Substitutions in a minibinder against a Streptomyces maturation protease

The target is the nickel-type superoxide dismutase maturation protease from an unclassified Streptomyces, or possibly one domain of it.

Target sequence: MAEQGRGTRVSFGIAEVTGVSMVPTLRHGDQLLVHYGAELRAGDVAVLRHPLQQDLLIVKRLVERRGEGWWVLGDNPDADVVDSRAFGAVPGELVLGRVRIRYRGIRPGRQRSLGVVLSWLVSAVRTVPADRSLSRRLRAR

Starting binder sequence: MVIVSLYLNGKKLHDFEIDTDKPGGRLRYKNDDYEIEAGFAVFDDVLFVLFLVTVYDEDDDDEREYKALVIIDLKDLQ

A model of the two together, with the target as the first chain:
């Protein structure tokens, strides 16, 4: 009794940024497309569970592998960011997904028109690529 | 077939079963708290899904809308 045609599962999330720890890369109010279960690399921006308060989701940059986990830092040089400098490396199982895209500035109006929404998404959508150079600079701080 | 699990702020909303043998289609899910409209298209082994999520708030007239364009290379899945 073999099951045929099992679907492949892909998981994506929408998350809204709060706070300033990722400025200027991400700003309060940005909406993020998060690819859950994606392969993670140094320089990626990721959503993860706070290791000391695991019902809390946070967004940080993956800077360096530490064993099976990650050293994570906020991008903002001007804020008192709570990151791995305070709570240490984050186990890999707490890293939920890689941020692929940020969407900024959802405009009111004819929001149910698919054509208008598609045009706006093209203009307001930005990828969030890995930044290994920034990861290196953040680590040096 | 591809199952796309959609989350909002870490909370799972719904699983969408997408028949990738079709060139496109539309899917919808609604409950008392939110509505999701999804359109998909398949071109050249690439799946595009546009999600529009509307979250209802009866205590405030502040309508929250979320939009996502998901692009999946089907060759990466097999």

All structures and binding outcomes here are computational estimates, and none has been measured.

Are Ser5Lys and Leu52Tyr likely to make the starting binder stickier toward the target?

Prediction: No, likely about unchanged. In the binder's first strand, Lys5 keeps the backbone hydrogen bonds to target Val10 and Phe12, but trades serine's hydrogen bond to target Arg9 for a clash of like charges. In the fifth strand, Tyr52 makes new contacts with target Arg110 and Gln111, so the effects may cancel. The starting binder remains the working design.

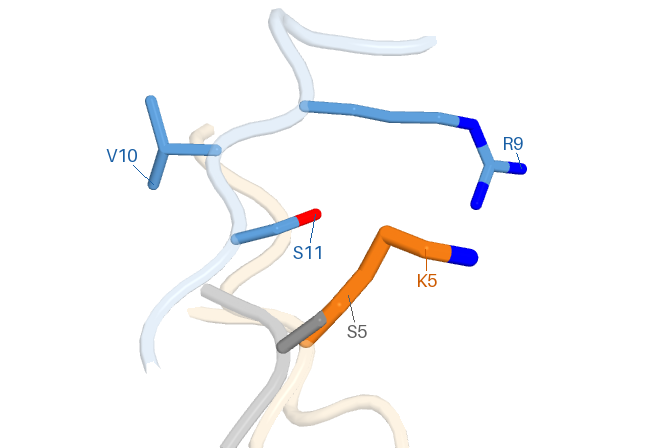
Ser5Lys with target Arg9, Val10 and Ser11; in the close-ups, old side chains are gray, new ones orange and target residues blue. Only one of the repeated predictions is pictured each time, with dashes for its possible hydrogen bonds; the text goes by what most predictions agree on, which may be fewer bonds.

Is the variant with Asn9Tyr and Asp15Leu a gain, a loss or neutral for binding?

Prediction: Loss. Binder Tyr9, in a loop, rests against target Ala15 and Glu16 but lacks asparagine's hydrogen bond to the Glu16 backbone. In the second strand, Leu15 cannot form aspartate's salt bridge to target Arg9, and binder Ser5 loses its bond to that arginine too. The new packing seems a poor exchange for these polar links.

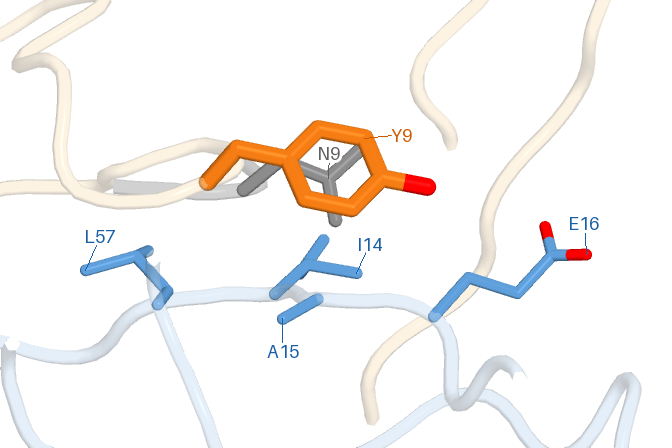
Asn9Tyr with target Ile14, Ala15, Glu16 and Leu57.

Is the effect of Lys67Phe and Ala68Leu on affinity positive, negative or null?

Prediction: Strongly negative. Both sit in the binder's sixth strand. Phe67 keeps lysine's contact with target Trp120 and adds Ile106 and Pro108. Leu68 stays on target Ile14 but exchanges Tyr103 for Leu33. Leucine may be too bulky for the space alanine fills, though either substitution could be responsible.

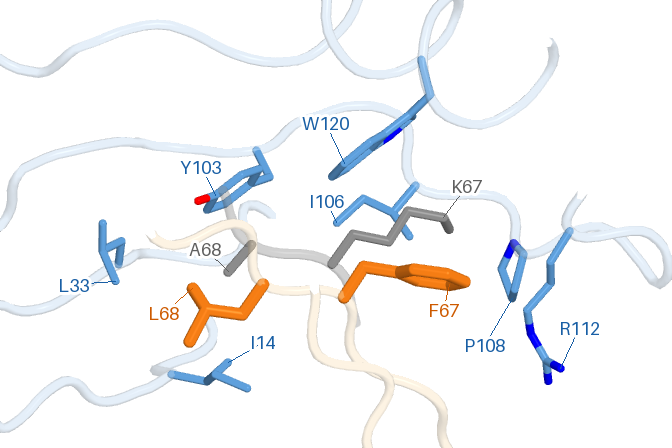
Lys67Phe and Ala68Leu with target Ile14, Leu33, Tyr103, Ile106, Pro108, Arg112 and Trp120.

If we introduce Tyr34Phe and Gly39Tyr, should we expect the binder to improve?

Prediction: Yes, improvement is expected. Neither position, both in the binder's fourth strand, touches the target consistently before or after, so contacts do not explain the result. Tyrosine suits a strand better than glycine and might steady the fold. Both substitutions enter the working design.

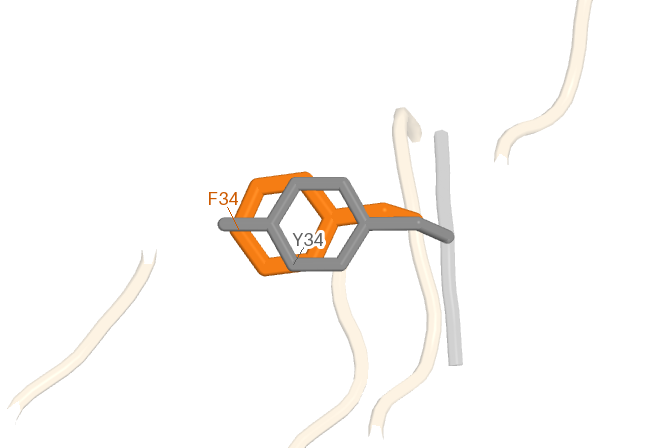
Tyr34Phe, with no target residue near enough to be drawn.

Are Tyr7Phe and Leu69Pro likely to make the working design stickier?

Prediction: No, likely less sticky. Binder Phe7 keeps tyrosine's first-strand backbone bonds and its packing on target Phe12 and Tyr36, and adds Ser11. In the sixth strand, Pro69 lies against target Tyr103 but loses leucine's backbone hydrogen bond to it and the contact with target Leu121. Proline has no backbone NH to donate, making it a plausible cause, though the missing hydroxyl at binder position 7 may also matter.

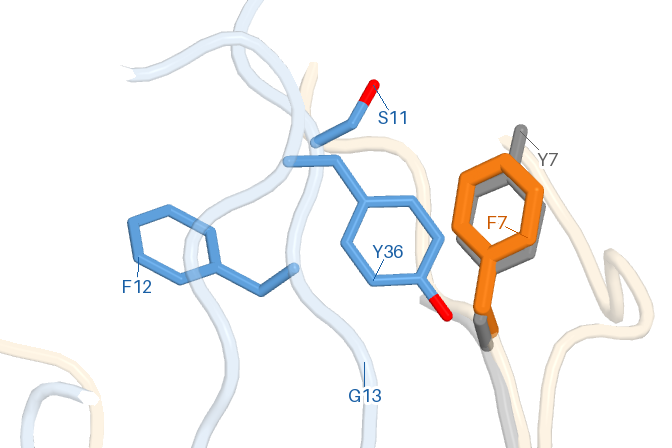
Tyr7Phe with target Ser11, Phe12, Gly13 and Tyr36.

How should the variant with Leu6Met and Glu37Tyr be labelled for binding: gain, loss or neutral?

Prediction: Loss. In the binder's first strand, Leu6 only grazes target Phe12, whereas Met6 packs against Ile14. In the fourth strand, Tyr37 gives up glutamate's salt bridge to target Arg112 and finds no lasting partner. The lost charge pair may outweigh the added packing.

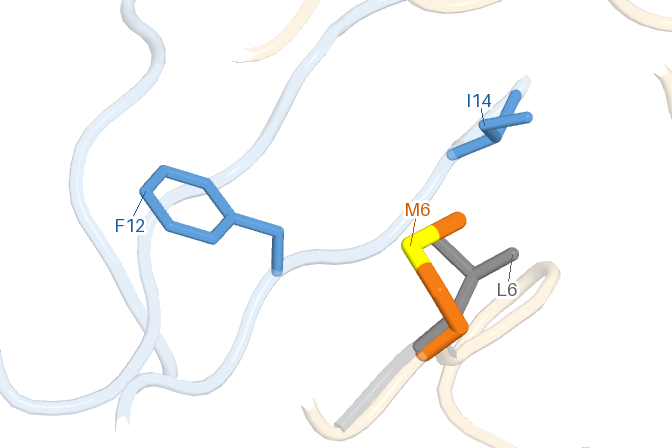
Leu6Met with target Phe12 and Ile14.

Do Met1Gln, Tyr7Phe and Ala68Met have a positive, negative or null effect on affinity?

Prediction: Strongly negative. At the binder's N-terminus, Gln1 preserves the backbone bond to target Thr8, and Phe7 again adds target Ser11. Met68 retains target Ile14 and Tyr103 while reaching Leu33. No lost contact accounts for the drop, but this is another large predicted decline with a bigger residue at binder position 68, which suggests crowding.

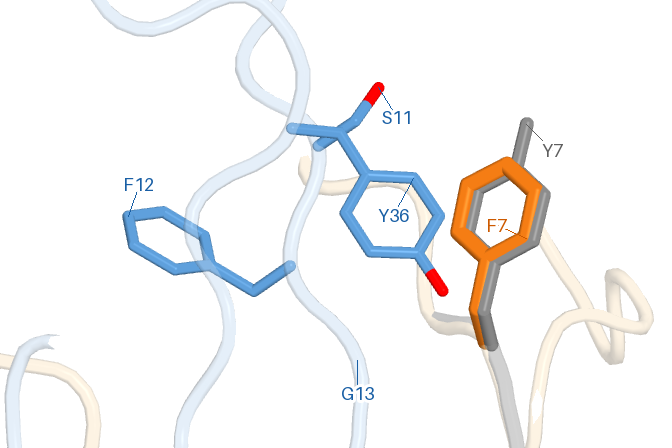
Tyr7Phe beside target Ser11, Phe12, Gly13 and Tyr36.

Should we expect improvement from Ala41Ile, Leu52Ile and Leu69Asp?

Prediction: No, expect a decline. Binder position 41, in the fourth strand, stays clear of the target. Ile52 keeps target Arg112 but loses Gln111, as binder Lys67 also does. Asp69 holds the backbone bond to target Tyr103 and packs against Tyr103 and Trp120 in place of Leu121. Reduced contact with the target's Gln111 loop may contribute, but no substitution is isolated.

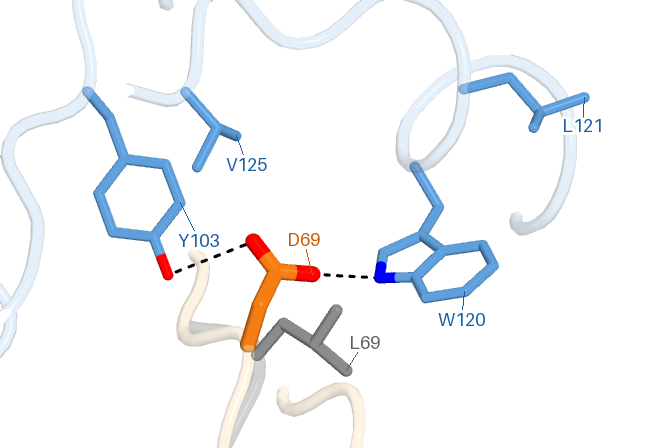
Leu69Asp with target Tyr103, Trp120, Leu121 and Val125.

Are Phe40Tyr and Lys67Arg likely to make the binder stickier?

Prediction: No, likely much the same. Binder position 40, in the fourth strand, has no consistent target contact with either ring. Arg67 keeps lysine's positive charge and its contact with target Trp120 while letting go of Gln111. These conservative changes appear to be tolerated, but the working design stays as it is.

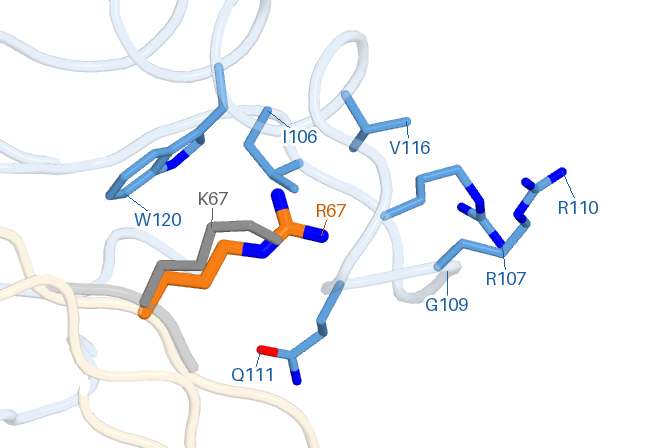
Lys67Arg with target Ile106, Arg107, Gly109, Arg110, Gln111, Val116 and Trp120.

Is the variant with Ala41Ile and Val46Ile a gain, a loss or neutral for binding?

Prediction: Neutral. These binder residues, in the fourth and fifth strands, make no lasting target contact before or after. The extra hydrophobic bulk apparently has nothing on the target to settle against in this variant, and it is not carried forward.

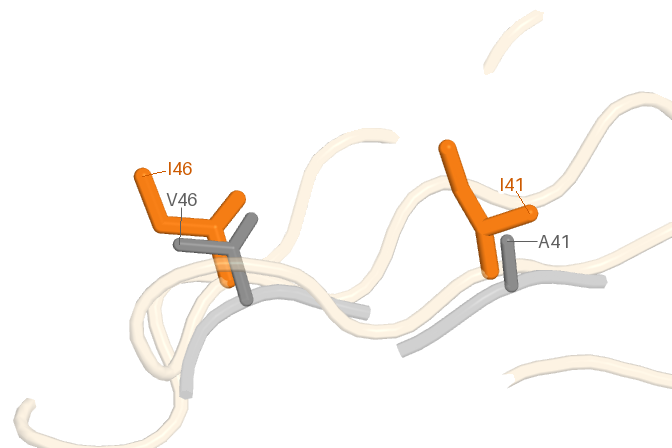
Ala41Ile and Val46Ile, with no target residue near enough to be drawn.

Is the effect of Val49Ala and Lys67Arg on affinity positive, negative or null?

Prediction: Essentially null. Trimming binder position 49, in the fifth strand, removes no target contact. Arg67 stays on target Trp120 and swaps Gln111 for Ile106, seemingly an even trade. Neither substitution is kept.

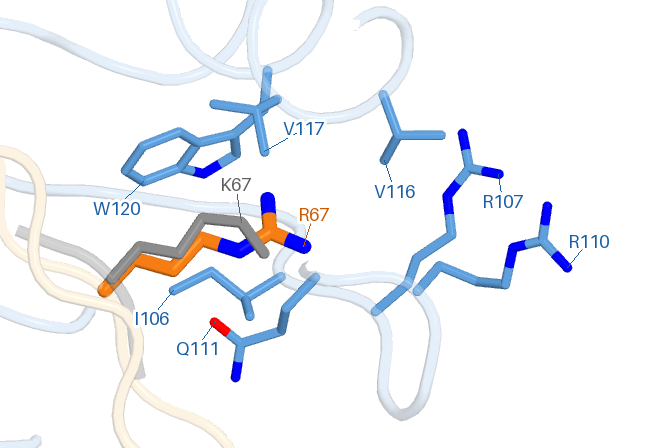
Lys67Arg with target Ile106, Arg107, Arg110, Gln111, Val116, Val117 and Trp120.

If we introduce Phe43Glu and Lys67Arg, should the binder improve?

Prediction: No, expect no meaningful change. Binder position 43, in the fourth strand, engages the target as neither phenylalanine nor glutamate. Arg67 now leans on target Ile106 instead of Gln111 and Trp120. Its shifting partners suggest a flexible side chain with no single essential contact. The working design is unchanged.

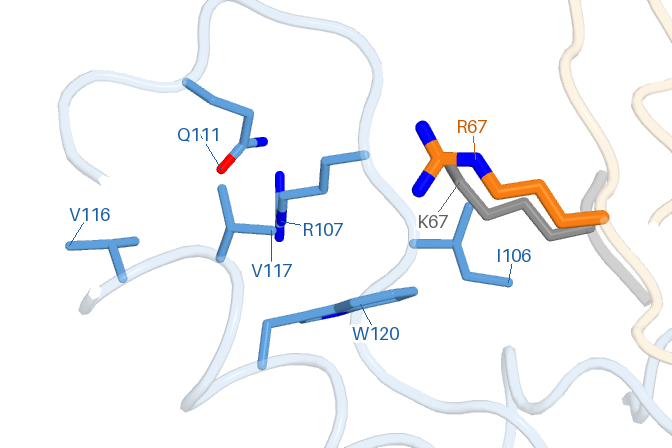
Lys67Arg with target Ile106, Arg107, Gln111, Val116, Val117 and Trp120.

Are Ile3Asn and Tyr7Leu likely to make the binder stickier?

Prediction: No, likely far less sticky. Both first-strand positions keep their backbone bonds, and binder Asn3 even adds a hydrogen bond to target Arg9. However, Leu7 loses target Phe12 while retaining Tyr36, and binder Val70 loses target Leu33. Replacing a strand-favoring isoleucine and an aromatic ring may weaken the packing around the paired strands.

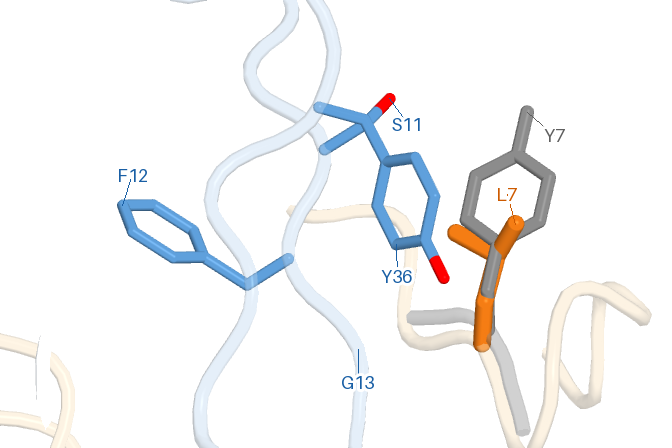
Tyr7Leu with target Ser11, Phe12, Gly13 and Tyr36.

Does the variant with Lys67Arg and Leu69Asp count as a gain, a loss or neutral for binding?

Prediction: Gain. Binder Arg67 moves from target Gln111 and Trp120 onto Tyr103. Asp69 gives up target Leu121 but keeps the backbone bond to Tyr103, adding packing and a further hydrogen bond there. Elsewhere, binder Tyr39, Tyr66 and Ile72 pick up target Val117, Glu16 and Val10 respectively, while binder Tyr7 loses target Phe12.

Each substitution has appeared with other partners without a predicted benefit, so the two may cooperate around the target tyrosine, whose hydroxyl suits a carboxylate. Both join the working design.

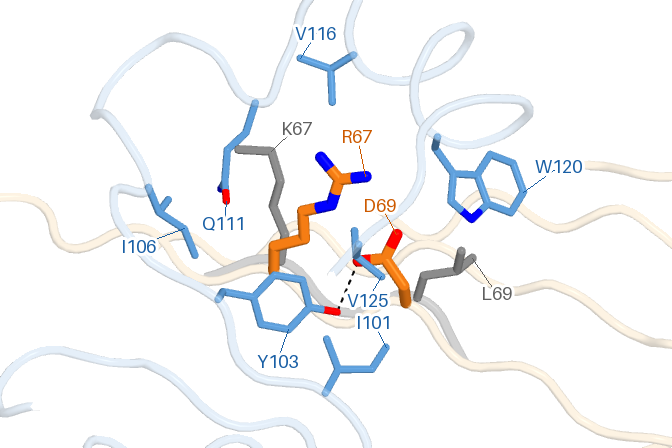
Lys67Arg and Leu69Asp with target Ile101, Tyr103, Ile106, Gln111, Val116, Trp120 and Val125.

Is the effect of Leu27Gln, Phe40Tyr and Ala41Ile on affinity positive, negative or null?

Prediction: Positive. Gln27, in the binder's third strand, is away from the target, and Tyr40 only brushes target Trp120, as phenylalanine does. Ile41 packs against Trp120 and Leu121 of a target helix that alanine scarcely reaches. Binder Met1 and Leu6 also gain contacts, and Asn9 gains a hydrogen bond to target Glu16.

Isoleucine makes no such contact in earlier variants, so it may help only once the helix lies close, and its share cannot be separated from the others. All three enter the working design.

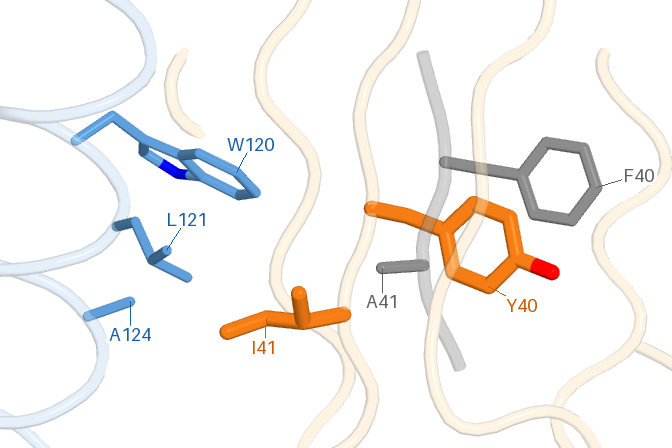
Ala41Ile and Phe40Tyr with target Trp120, Leu121 and Ala124.

Should we expect Tyr7Phe, Glu17Asp and Arg67Leu to improve the binder?

Prediction: No, expect a decline. Binder Phe7 adds target Ser11 and Phe12, and second-strand position 17 remains out of contact. Leu67 keeps target Tyr103 and adds Val117, Trp120 and Leu121. Yet binder Tyr39 loses target Val117, binder Met1 loses target Gly7, and binder Asn9 loses a bond to target Glu16. Leucine may displace useful packing, although Tyr7Phe, present only in declining variants, is also suspect.

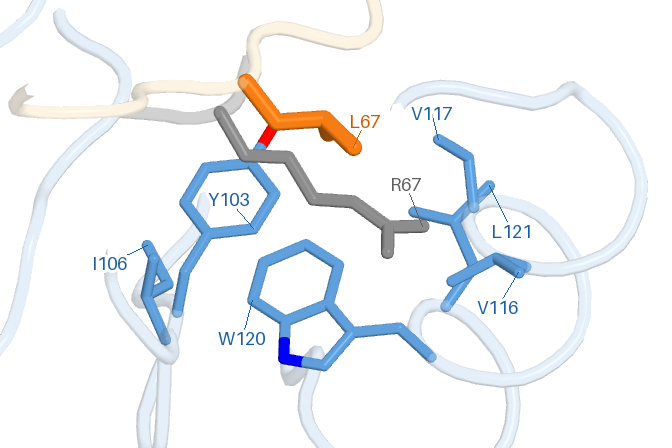
Arg67Leu with target Tyr103, Ile106, Val116, Val117, Trp120 and Leu121.

Are Phe34Tyr, Arg64Lys and Asp69Leu likely to make the binder stickier?

Prediction: No, likely less sticky. Binder position 34 still does not meet the target. In the sixth strand, Lys64 fails to keep arginine's salt bridge to target Glu16 despite having the same charge, and binder Asn9 loses a bond there too. Leu69 regains target Leu121 but holds Tyr103 only through the backbone. Weakening both polar sites plausibly outweighs the recovered packing.

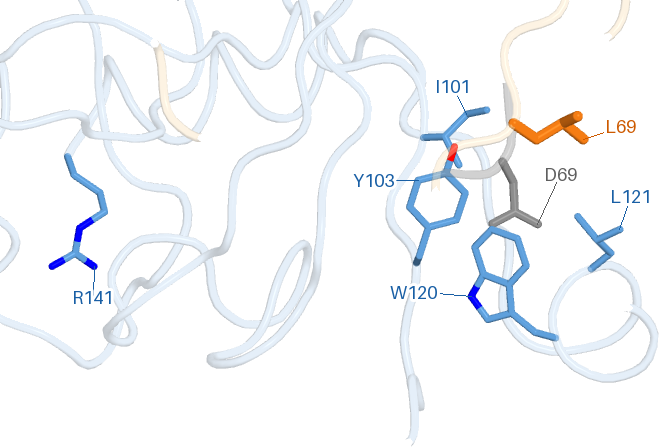
Asp69Leu with target Ile101, Tyr103, Trp120, Leu121 and Arg141.

Is the variant with Glu37Ser, Tyr66Asn and Asp69Glu a gain, a loss or neutral for binding?

Prediction: A large loss. Binder position 37 now has no regular target partner with either side chain. In the sixth strand, Asn66 gains a hydrogen bond to target Gln31 but loses tyrosine's packing and hydrogen bond with Glu16. Glu69 retains only the backbone bond to target Tyr103, and the binder shifts on the target. Side-chain shape and length seem to matter here beyond charge.

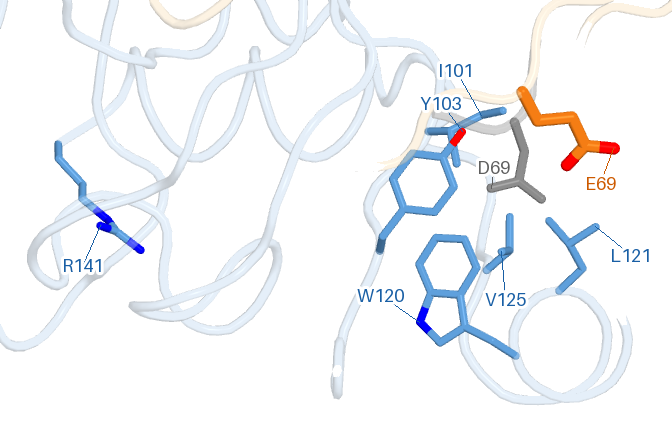
Asp69Glu with target Ile101, Tyr103, Trp120, Leu121, Val125 and Arg141.

The best design overall carries Leu27Gln, Tyr34Phe, Gly39Tyr, Phe40Tyr, Ala41Ile, Lys67Arg and Leu69Asp. It is predicted to bind far better than the starting binder, with a confidently modelled interface.

Final binder sequence: MVIVSLYLNGKKLHDFEIDTDKPGGRQRYKNDDFEIEAYYIVFDDVLFVLFLVTVYDEDDDDEREYRADVIIDLKDLQ

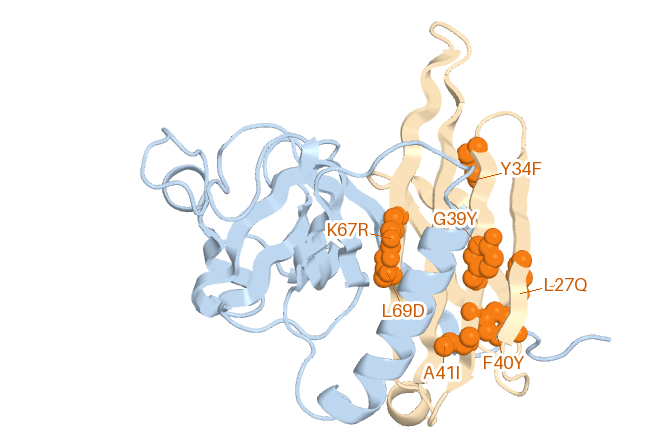
The final complex, with the target pale blue, the binder pale orange and side chains that differ from the start as orange spheres.

For this target, the predictions favor a binder whose first strand pairs with the target backbone from Thr8 to Ile14, with isoleucine at binder position 3 and tyrosine at 7. Binder Leu6, Leu8, Val70 and Ile72 supply hydrophobic packing around target Phe12 and Ile14, and position 68 appears best kept as small as alanine.

The favored polar partners are binder Ser5 and Asp15 for target Arg9, and binder Asn9, Arg64 and Tyr66 for target Glu16. Target Tyr103 is best served by binder Arg67 and Asp69 together. The target helix bearing Val117, Trp120 and Leu121 takes aromatic and aliphatic side chains, supplied by binder Tyr39, Ile41, Phe48 and Leu50.

Although every variant combines substitutions, the predictions argue against bulk at binder position 68, proline or glutamate at 69, replacing Tyr7, and giving up the salt bridges to target Arg9 and Glu16. Extra hydrophobic contacts alone are no reliable sign of better predicted binding.